# Minibinder mutations against a Vitis reverse transcriptase zinc-binding domain-containing protein

The target is a reverse transcriptase zinc-binding domain-containing protein from Vitis, or possibly one domain of it.

Target sequence: MHFNLFFFLLSSILEDRMLWKETTNEIFSVKSLYNVLTSRRVDHFPNSMIWSPCVPTKVSFFAWEAPWGKVLTLDQLKKRGRILANRCFLCCEEEKSIDHILIHCTRARVIWELLFALFRVTWVLPLSVRDTLIGWCGFNLGKKRRKVWKAAPLCLFWTVWKERNRIAFDNEEFSIHRLKNSFVCNLWSWTKLVVNEGLLPLLSFFDWLGAK

Starting binder sequence: MKEVIEKLVKFFRRIAKKYRAYAKKNGSNGSYYYPDISAADVLDDSEMEELFRLLKQFQKELDNE

Here is the predicted structure of the unmutated complex.
Amino acid sequence: MHFNLFFFLLSSILEDRMLWKETTNEIFSVKSLYNVLTSRRVDHFPNSMIWSPCVPTKVSFFAWEAPWGKVLTLDQLKKRGRILANRCFLCCEEEKSIDHILIHCTRARVIWELLFALFRVTWVLPLSVRDTLIGWCGFNLGKKRRKVWKAAPLCLFWTVWKERNRIAFDNEEFSIHRLKNSFVCNLWSWTKLVVNEGLLPLLSFFDWLGAK
Amino acid sequence: MKEVIEKLVKFFRRIAKKYRAYAKKNGSNGSYYYPDISAADVLDDSEMEELFRLLKQFQKELDNE
Repeated sequence: MHFNLFFFLLSSILEDRMLWKETTNEIFSVKSLYNVLTSRRVDHFPNSMIWSPCVPTKVSFFAWEAPWGKVLTLDQLKKRGRILANRCFLCCEEEKSIDHILIHCTRARVIWELLFALFRVTWVLPLSVRDTLIGWCGFNLGKKRRKVWKAAPLCLFWTVWKERNRIAFDNEEFSIHRLKNSFVCNLWSWTKLVVNEGLLPLLSFFDWLGAK
Repeated sequence: MKEVIEKLVKFFRRIAKKYRAYAKKNGSNGSYYYPDISAADVLDDSEMEELFRLLKQFQKELDNE
């Protein structure tokens, strides 16, 4: 809902085209901002899924950004004449996109498989982040486990994104063990109050997730 | 309305400085878009709250006119 306005303003100012002369003053008019808010048909958006009280604000904020898939296509990059790294920093095998990094990447898939193993469920992931969140329901789970289930993909998105950032920007090598440990520790830490057993050790938490 | 737009522009000018500093620190080739940089990496919690407050204010004033 508000994402299109956020992205428009951010990209306009970062590209430094909003600050040049006379003909661009209309970009900030009420009419132009209204058109940005209404220019696209609004599909339903998984707000209740994204704005979980269980996770840190940054985690929900990242999950709010991710479904929109705002990336420049390869053709747009070529038209700008830039030489950009186009490979995923996690697997180094595929073109980067938010849907690849969070859903399709073989490194991210390891954490998805861990998530499904912890809850003892079989699940088929859709092609996109947006569809994953829209279809993410836990109707066969008890009330408390359902809250943790709903937090799990948000936790996964953030954990995978932070590992990607360590590799891309901090000169660290990929570590599947660090990624797995970060995921389970974050999920445990952020959801322990919801479990109503605030002192469950990590191993007891794993048993609780898999219970019926 | 005019006041909300001015607040939005001023806020985005402020966070754009943070975005540019983050991109420079991390050796970006001038890309500020996903999947290279997320606003969640750049903004703190108070800035995220301010962003949504301003966006809601704009939507509210737009709906009144």

All structures and binding effects described here are computed, and experiments would be needed to confirm them.

1. The starting design, the first template, receives L to H at position 8, Y to I at position 33 and F to A at position 58. The mutant scores below it. Binder F58 lies against target L5, L33 and L37, whereas alanine only grazes L5. Binder I33 loses the tyrosine's contact with target E15, while H8 sits more firmly on target L9. Losing the large hydrophobic ring at 58 is a plausible cause, but no mutation is isolated.

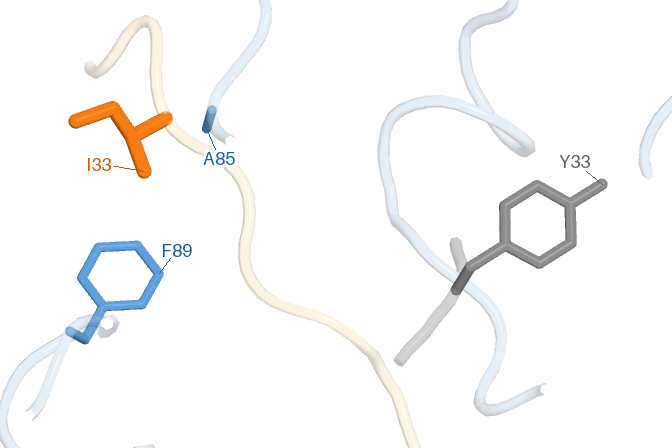
Y to I at position 33, with the old binder overlaid on the new pose, the old side chain gray, the new one orange and target A85 and F89 blue. In every panel, a dashed line is a polar contact in that particular model; the text counts only contacts that most of the models share.

2. V to T at position 9 is predicted to be neutral, and the template stays. This helix 1 valine only brushes target I13 and F28. Threonine, similar in size, adds a hydrogen bond to target W20, which may do no more than repay the cost of taking its hydroxyl out of water.

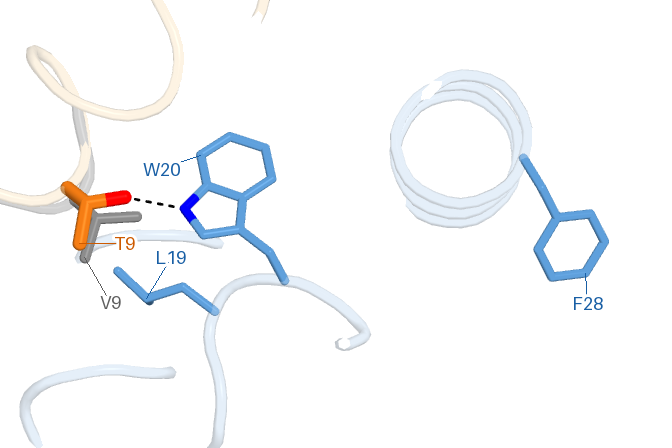
V to T at position 9, with target L19, W20 and F28.

3. With D to G at position 41, the modelled interaction gets much weaker. The aspartate, in the loop between the binder's helices, hydrogen-bonds to target W161 and N165 and forms a salt bridge with target K162. The mutant cannot be placed reliably on the target. Glycine probably both removes a polar anchor and loosens the loop.

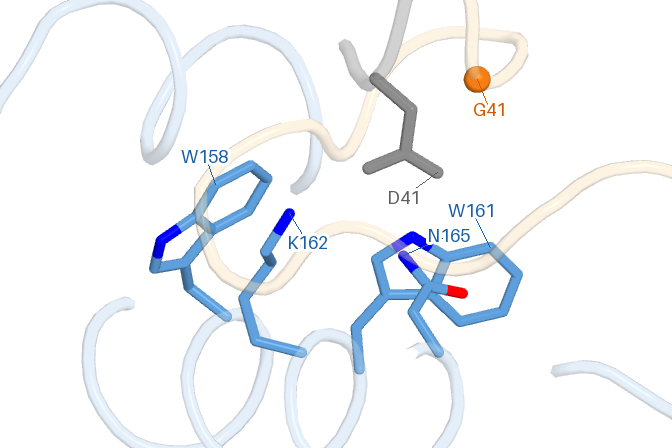
D to G at position 41, overlaid on the template's pose, with target W158, W161, K162 and N165.

4. A to I at position 16 scores far below the template. The helix 1 alanine rests against target L14, and the mutant has no dependable pose from which to read new contacts. A bulky, branched side chain may not fit where the helix runs so close to the target.

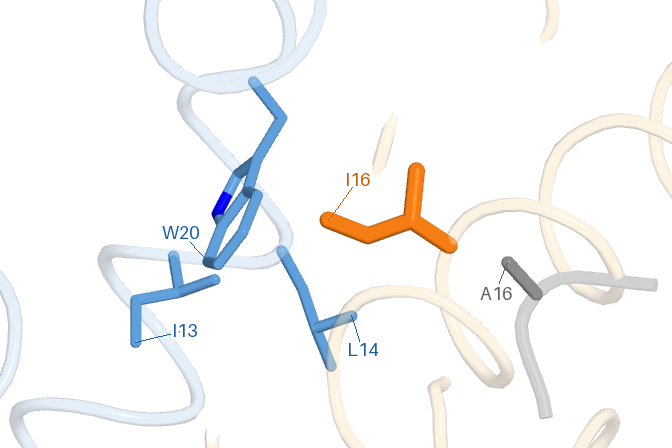
A to I at position 16, with target I13, L14 and W20.

5. S to L at position 28, L to M at position 55 and Q to G at position 59 are together predicted to be beneficial. In the loop, L28 reaches target F169, where serine has no stable contact. In helix 2, the flexible M55 keeps leucine's contacts with target H2 and L5 and adds F6 and W64, while G59 gives up target H2. The added hydrophobic contacts seem to outweigh the losses, which include binder D41's salt bridge, though credit cannot go to any single mutation. This mutant becomes the template.

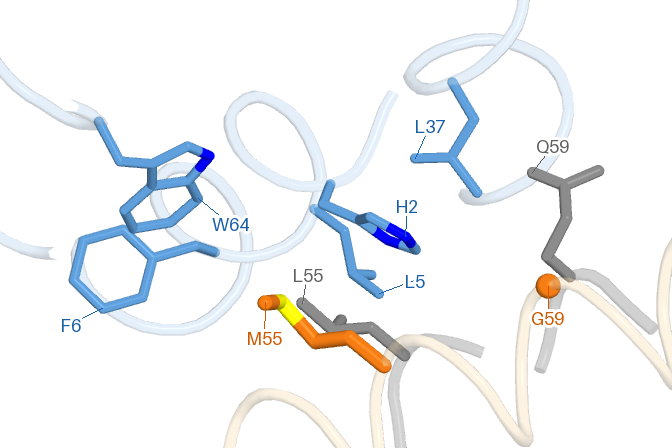
L to M at position 55 and Q to G at position 59, with target H2, L5, F6, L37 and W64.

6. Combining L to M at position 8, D to E at position 41 and F to M at position 58 makes the modelled interaction much weaker. Binder E41 keeps the hydrogen bonds to target W161 and N165 and restores the salt bridge with K162. However, binder M8 leaves target L9 and only skims L5, and M58 trades target L5, L33 and L37 for target Y34. These hydrophobic losses look the likelier cause, although the longer glutamate may also contribute.

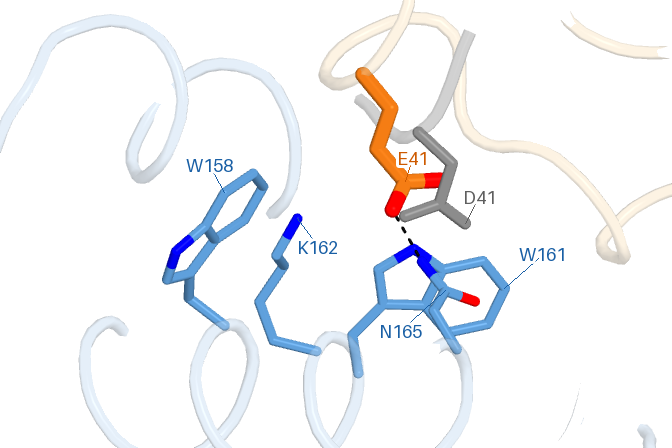
D to E at position 41, with target W158, W161, K162 and N165.

7. L to Y at position 62 scores about level with the template and is not kept. Near the end of helix 2, tyrosine retains leucine's contact with target Y34 and adds target L37. Losses elsewhere, including the backbone hydrogen bond from binder G30 to target R82, may offset the gain.

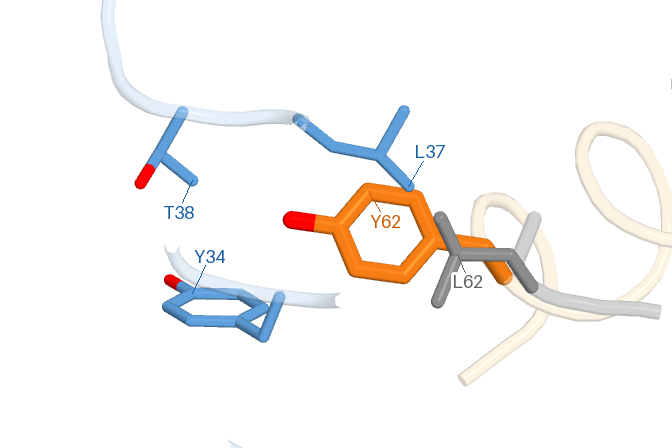
L to Y at position 62, with target Y34, L37 and T38.

8. A to K at position 16 is predicted to be strongly deleterious. Lysine forms a salt bridge with target D16 but abandons alanine's contacts with target I13 and L14. Nearby, binder Y19 loses target L10, and binder R20 loses its hydrogen bond to the backbone of target I13. As with isoleucine, a larger side chain appears to disturb the close fit of helix 1.

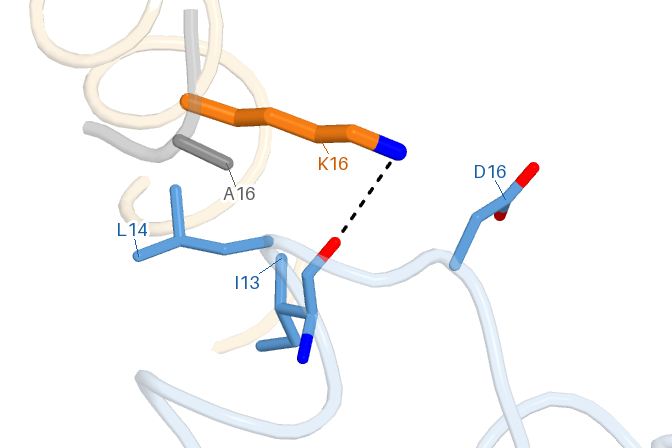
A to K at position 16, with target I13, L14 and D16.

9. The loop receives P to M at position 35, A to D at position 40 and D to S at position 41, and the mutant scores far below the template. It has no trustworthy pose. In the template, P35 touches target S97 and its backbone hydrogen-bonds to target R164, A40 nestles against target F62 and W158, and D41 bonds to target W161 and N165. Placing a charge among aromatic rings and removing the aspartate at 41 could each be costly.

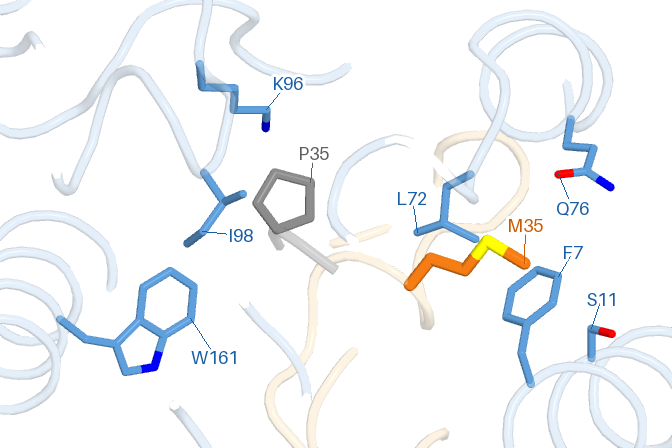
P to M at position 35, overlaid on the template's pose, with target F7, S11, L72, Q76, K96, I98 and W161.

10. K to V at position 2 leaves the modelled interaction essentially unchanged, so the template stays. The lysine, at the start of helix 1, has no lasting target contact, and valine only grazes target W20 and E22. The position seems too peripheral to matter much.

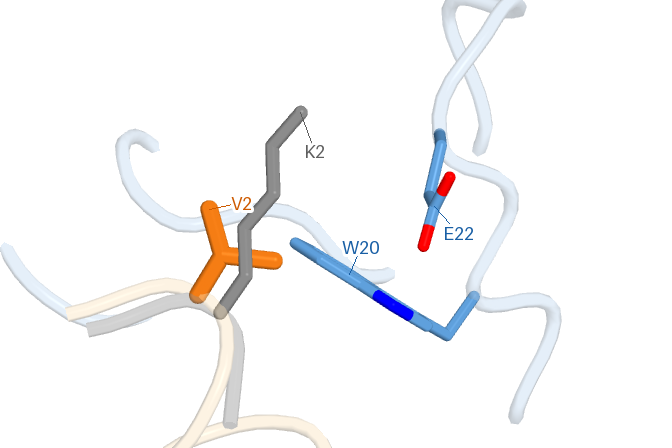
K to V at position 2, with target W20 and E22.

11. For M to A at position 55, the predicted effect is strongly deleterious. Methionine spans target H2, L5, F6 and W64, whereas alanine meets target F3 and F6 in a shifted pose. Binder A16 and Y19 also lose target L14 and L10, respectively. A long hydrophobic side chain here probably helps seat both helices.

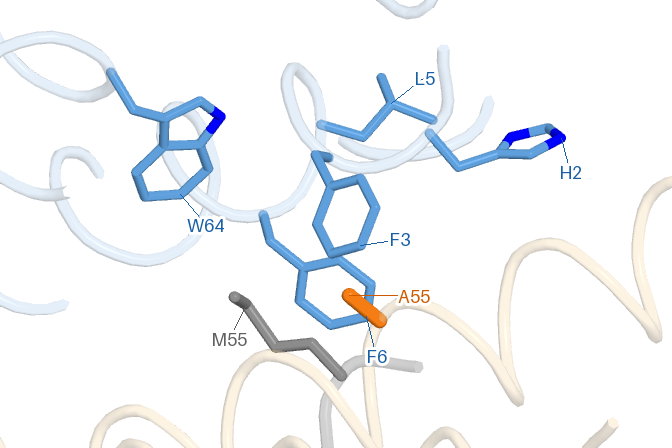
M to A at position 55, with target H2, F3, L5, F6 and W64.

12. F to A at position 12 is predicted to be neutral and is not carried forward. The helix 1 phenylalanine covers target F6, L9, L10 and I13, and alanine keeps only F6. Neighbours may compensate, since binder L8, V9 and F11 gain contacts with target L5, L9 and F6, respectively. An extensively engaged residue can thus be dispensable in the model.

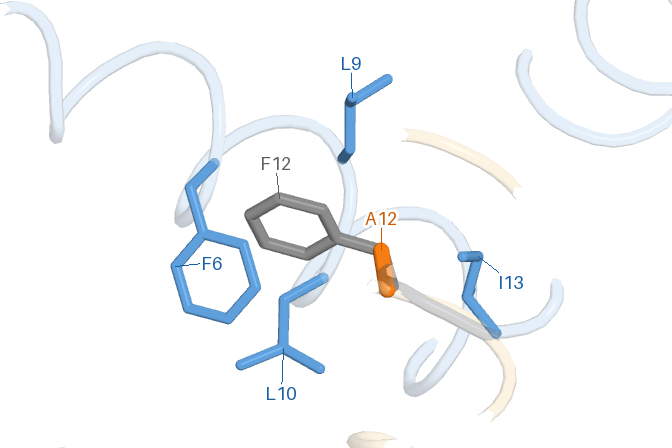
F to A at position 12, with target F6, L9, L10 and I13.

13. With P to Y at position 35, the modelled interaction gets stronger. Proline's contact with target S97 and backbone hydrogen bond to target R164 give way to a tyrosine lying against target F7 and L77. Binder Y32 also gains contacts with target E15 and R80. The ring likely covers more hydrophobic surface, and removing proline's constraint may let the loop settle differently. The mutant is the new template.

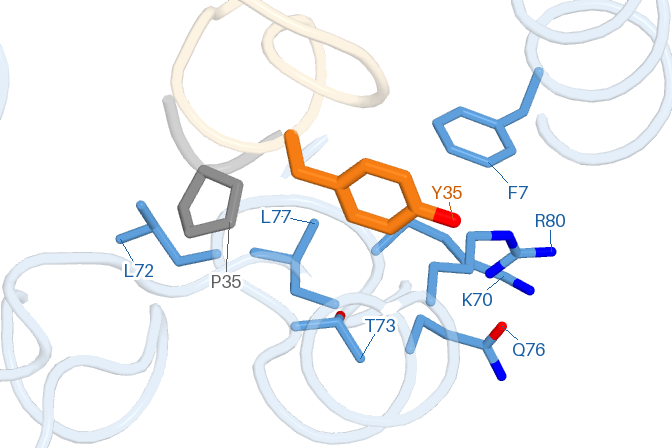
P to Y at position 35, with the old binder overlaid on the new pose, among target F7, K70, L72, L77 and R80.

14. Y to E at position 32, Y to D at position 35 and D to Y at position 36 together score far below the template. Binder E32 exchanges contacts with target E15, L77 and R80 for a salt bridge to target R82. Binder D35 loses target F7 and makes only glancing contacts. Binder Y36 lies against target A85, K96 and F169 but cannot form aspartate's salt bridges with target K96 and R164. The placement of rings and charges along this loop appears to matter, though the separate effects are unknown.

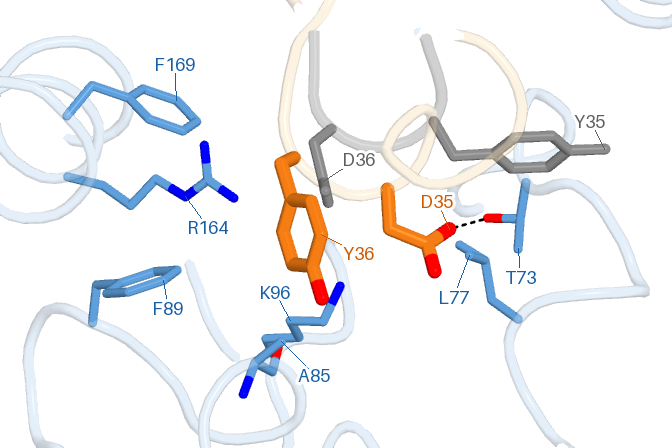
D to Y at position 36 and Y to D at position 35, with target T73, L77, A85, K96, R164 and F169.

15. A to G at position 39 scores above the template and replaces it. Glycine keeps the backbone hydrogen bond to target E65 but loses alanine's contacts with target F6 and F61. Backbone hydrogen bonds from binder A40 and L43 to target K58 also disappear. The contacts do not explain the gain, although glycine might relieve strain in the loop.

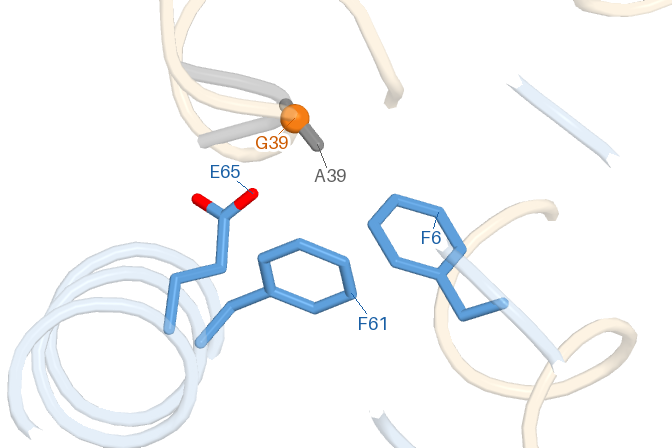
A to G at position 39, with target F6, F61 and E65.

16. S to I at position 38 makes the modelled interaction much weaker. The loop serine fits against target F62 and W161 and hydrogen-bonds to target E65. Isoleucine instead touches target F61, with the binder in a different pose. Its bulk, its lack of a hydroxyl or both probably keep it out of the serine's site.

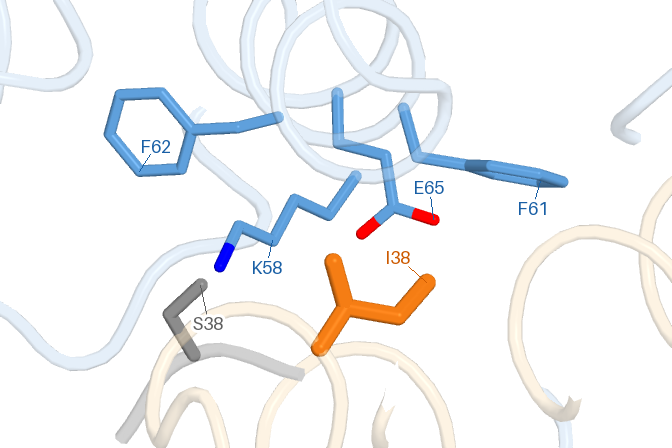
S to I at position 38, with the old binder overlaid on the new pose, beside target K58, F61, F62 and E65.

17. L to F at position 8, V to I at position 9 and L to N at position 28 are jointly predicted to be strongly deleterious. Binder F8 keeps target L9 and adds L5, but I9 loses target F28, and polar N28 loses target L84 and F169. The pose moves, and binder Y32 no longer rests on target E15, L72 and Q76. Removing the leucine at 28 may unseat the loop, but the helix mutations could share the blame.

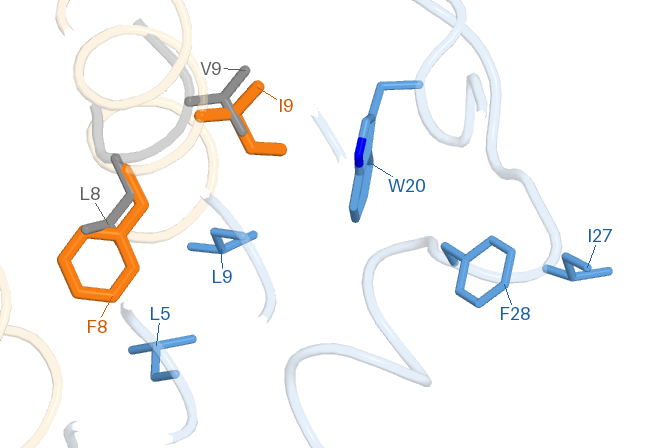
L to F at position 8 and V to I at position 9, with target L5, L9, W20, I27 and F28.

The best design is mutant 15, which scores far above the start and has a confidently predicted interface. It carries S to L at position 28, P to Y at position 35, A to G at position 39, L to M at position 55 and Q to G at position 59.

Final binder sequence: MKEVIEKLVKFFRRIAKKYRAYAKKNGLNGSYYYYDISGADVLDDSEMEELFRLMKQFGKELDNE

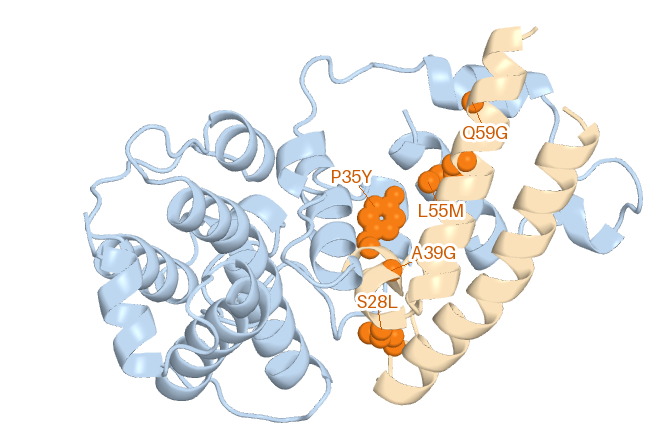
The final complex, with the target pale blue, the binder pale orange and side chains that differ from the start as orange spheres.

The predictions favor a binder with hydrophobic helix faces and a closely fitted loop between them. In the helices, they favor a small residue at 16, a long hydrophobic one such as methionine at 55 and, judging from combined mutations, phenylalanine at 58. In the loop, they favor tyrosine at 35 against target F7, serine at 38 bonded to target E65, glycine at 39, and aspartate at 41 bonded to target W161 and N165. Binder L28, Y32, D36 and A40 also look worth keeping, although none is tested alone. Positions 2, 9, 12 and 62 each tolerate a substitution without predicted gain. The changes to avoid are bulk at 16 or 38, truncation at 41 or 55, and probably acidic residues in place of the loop's hydrophobic contacts.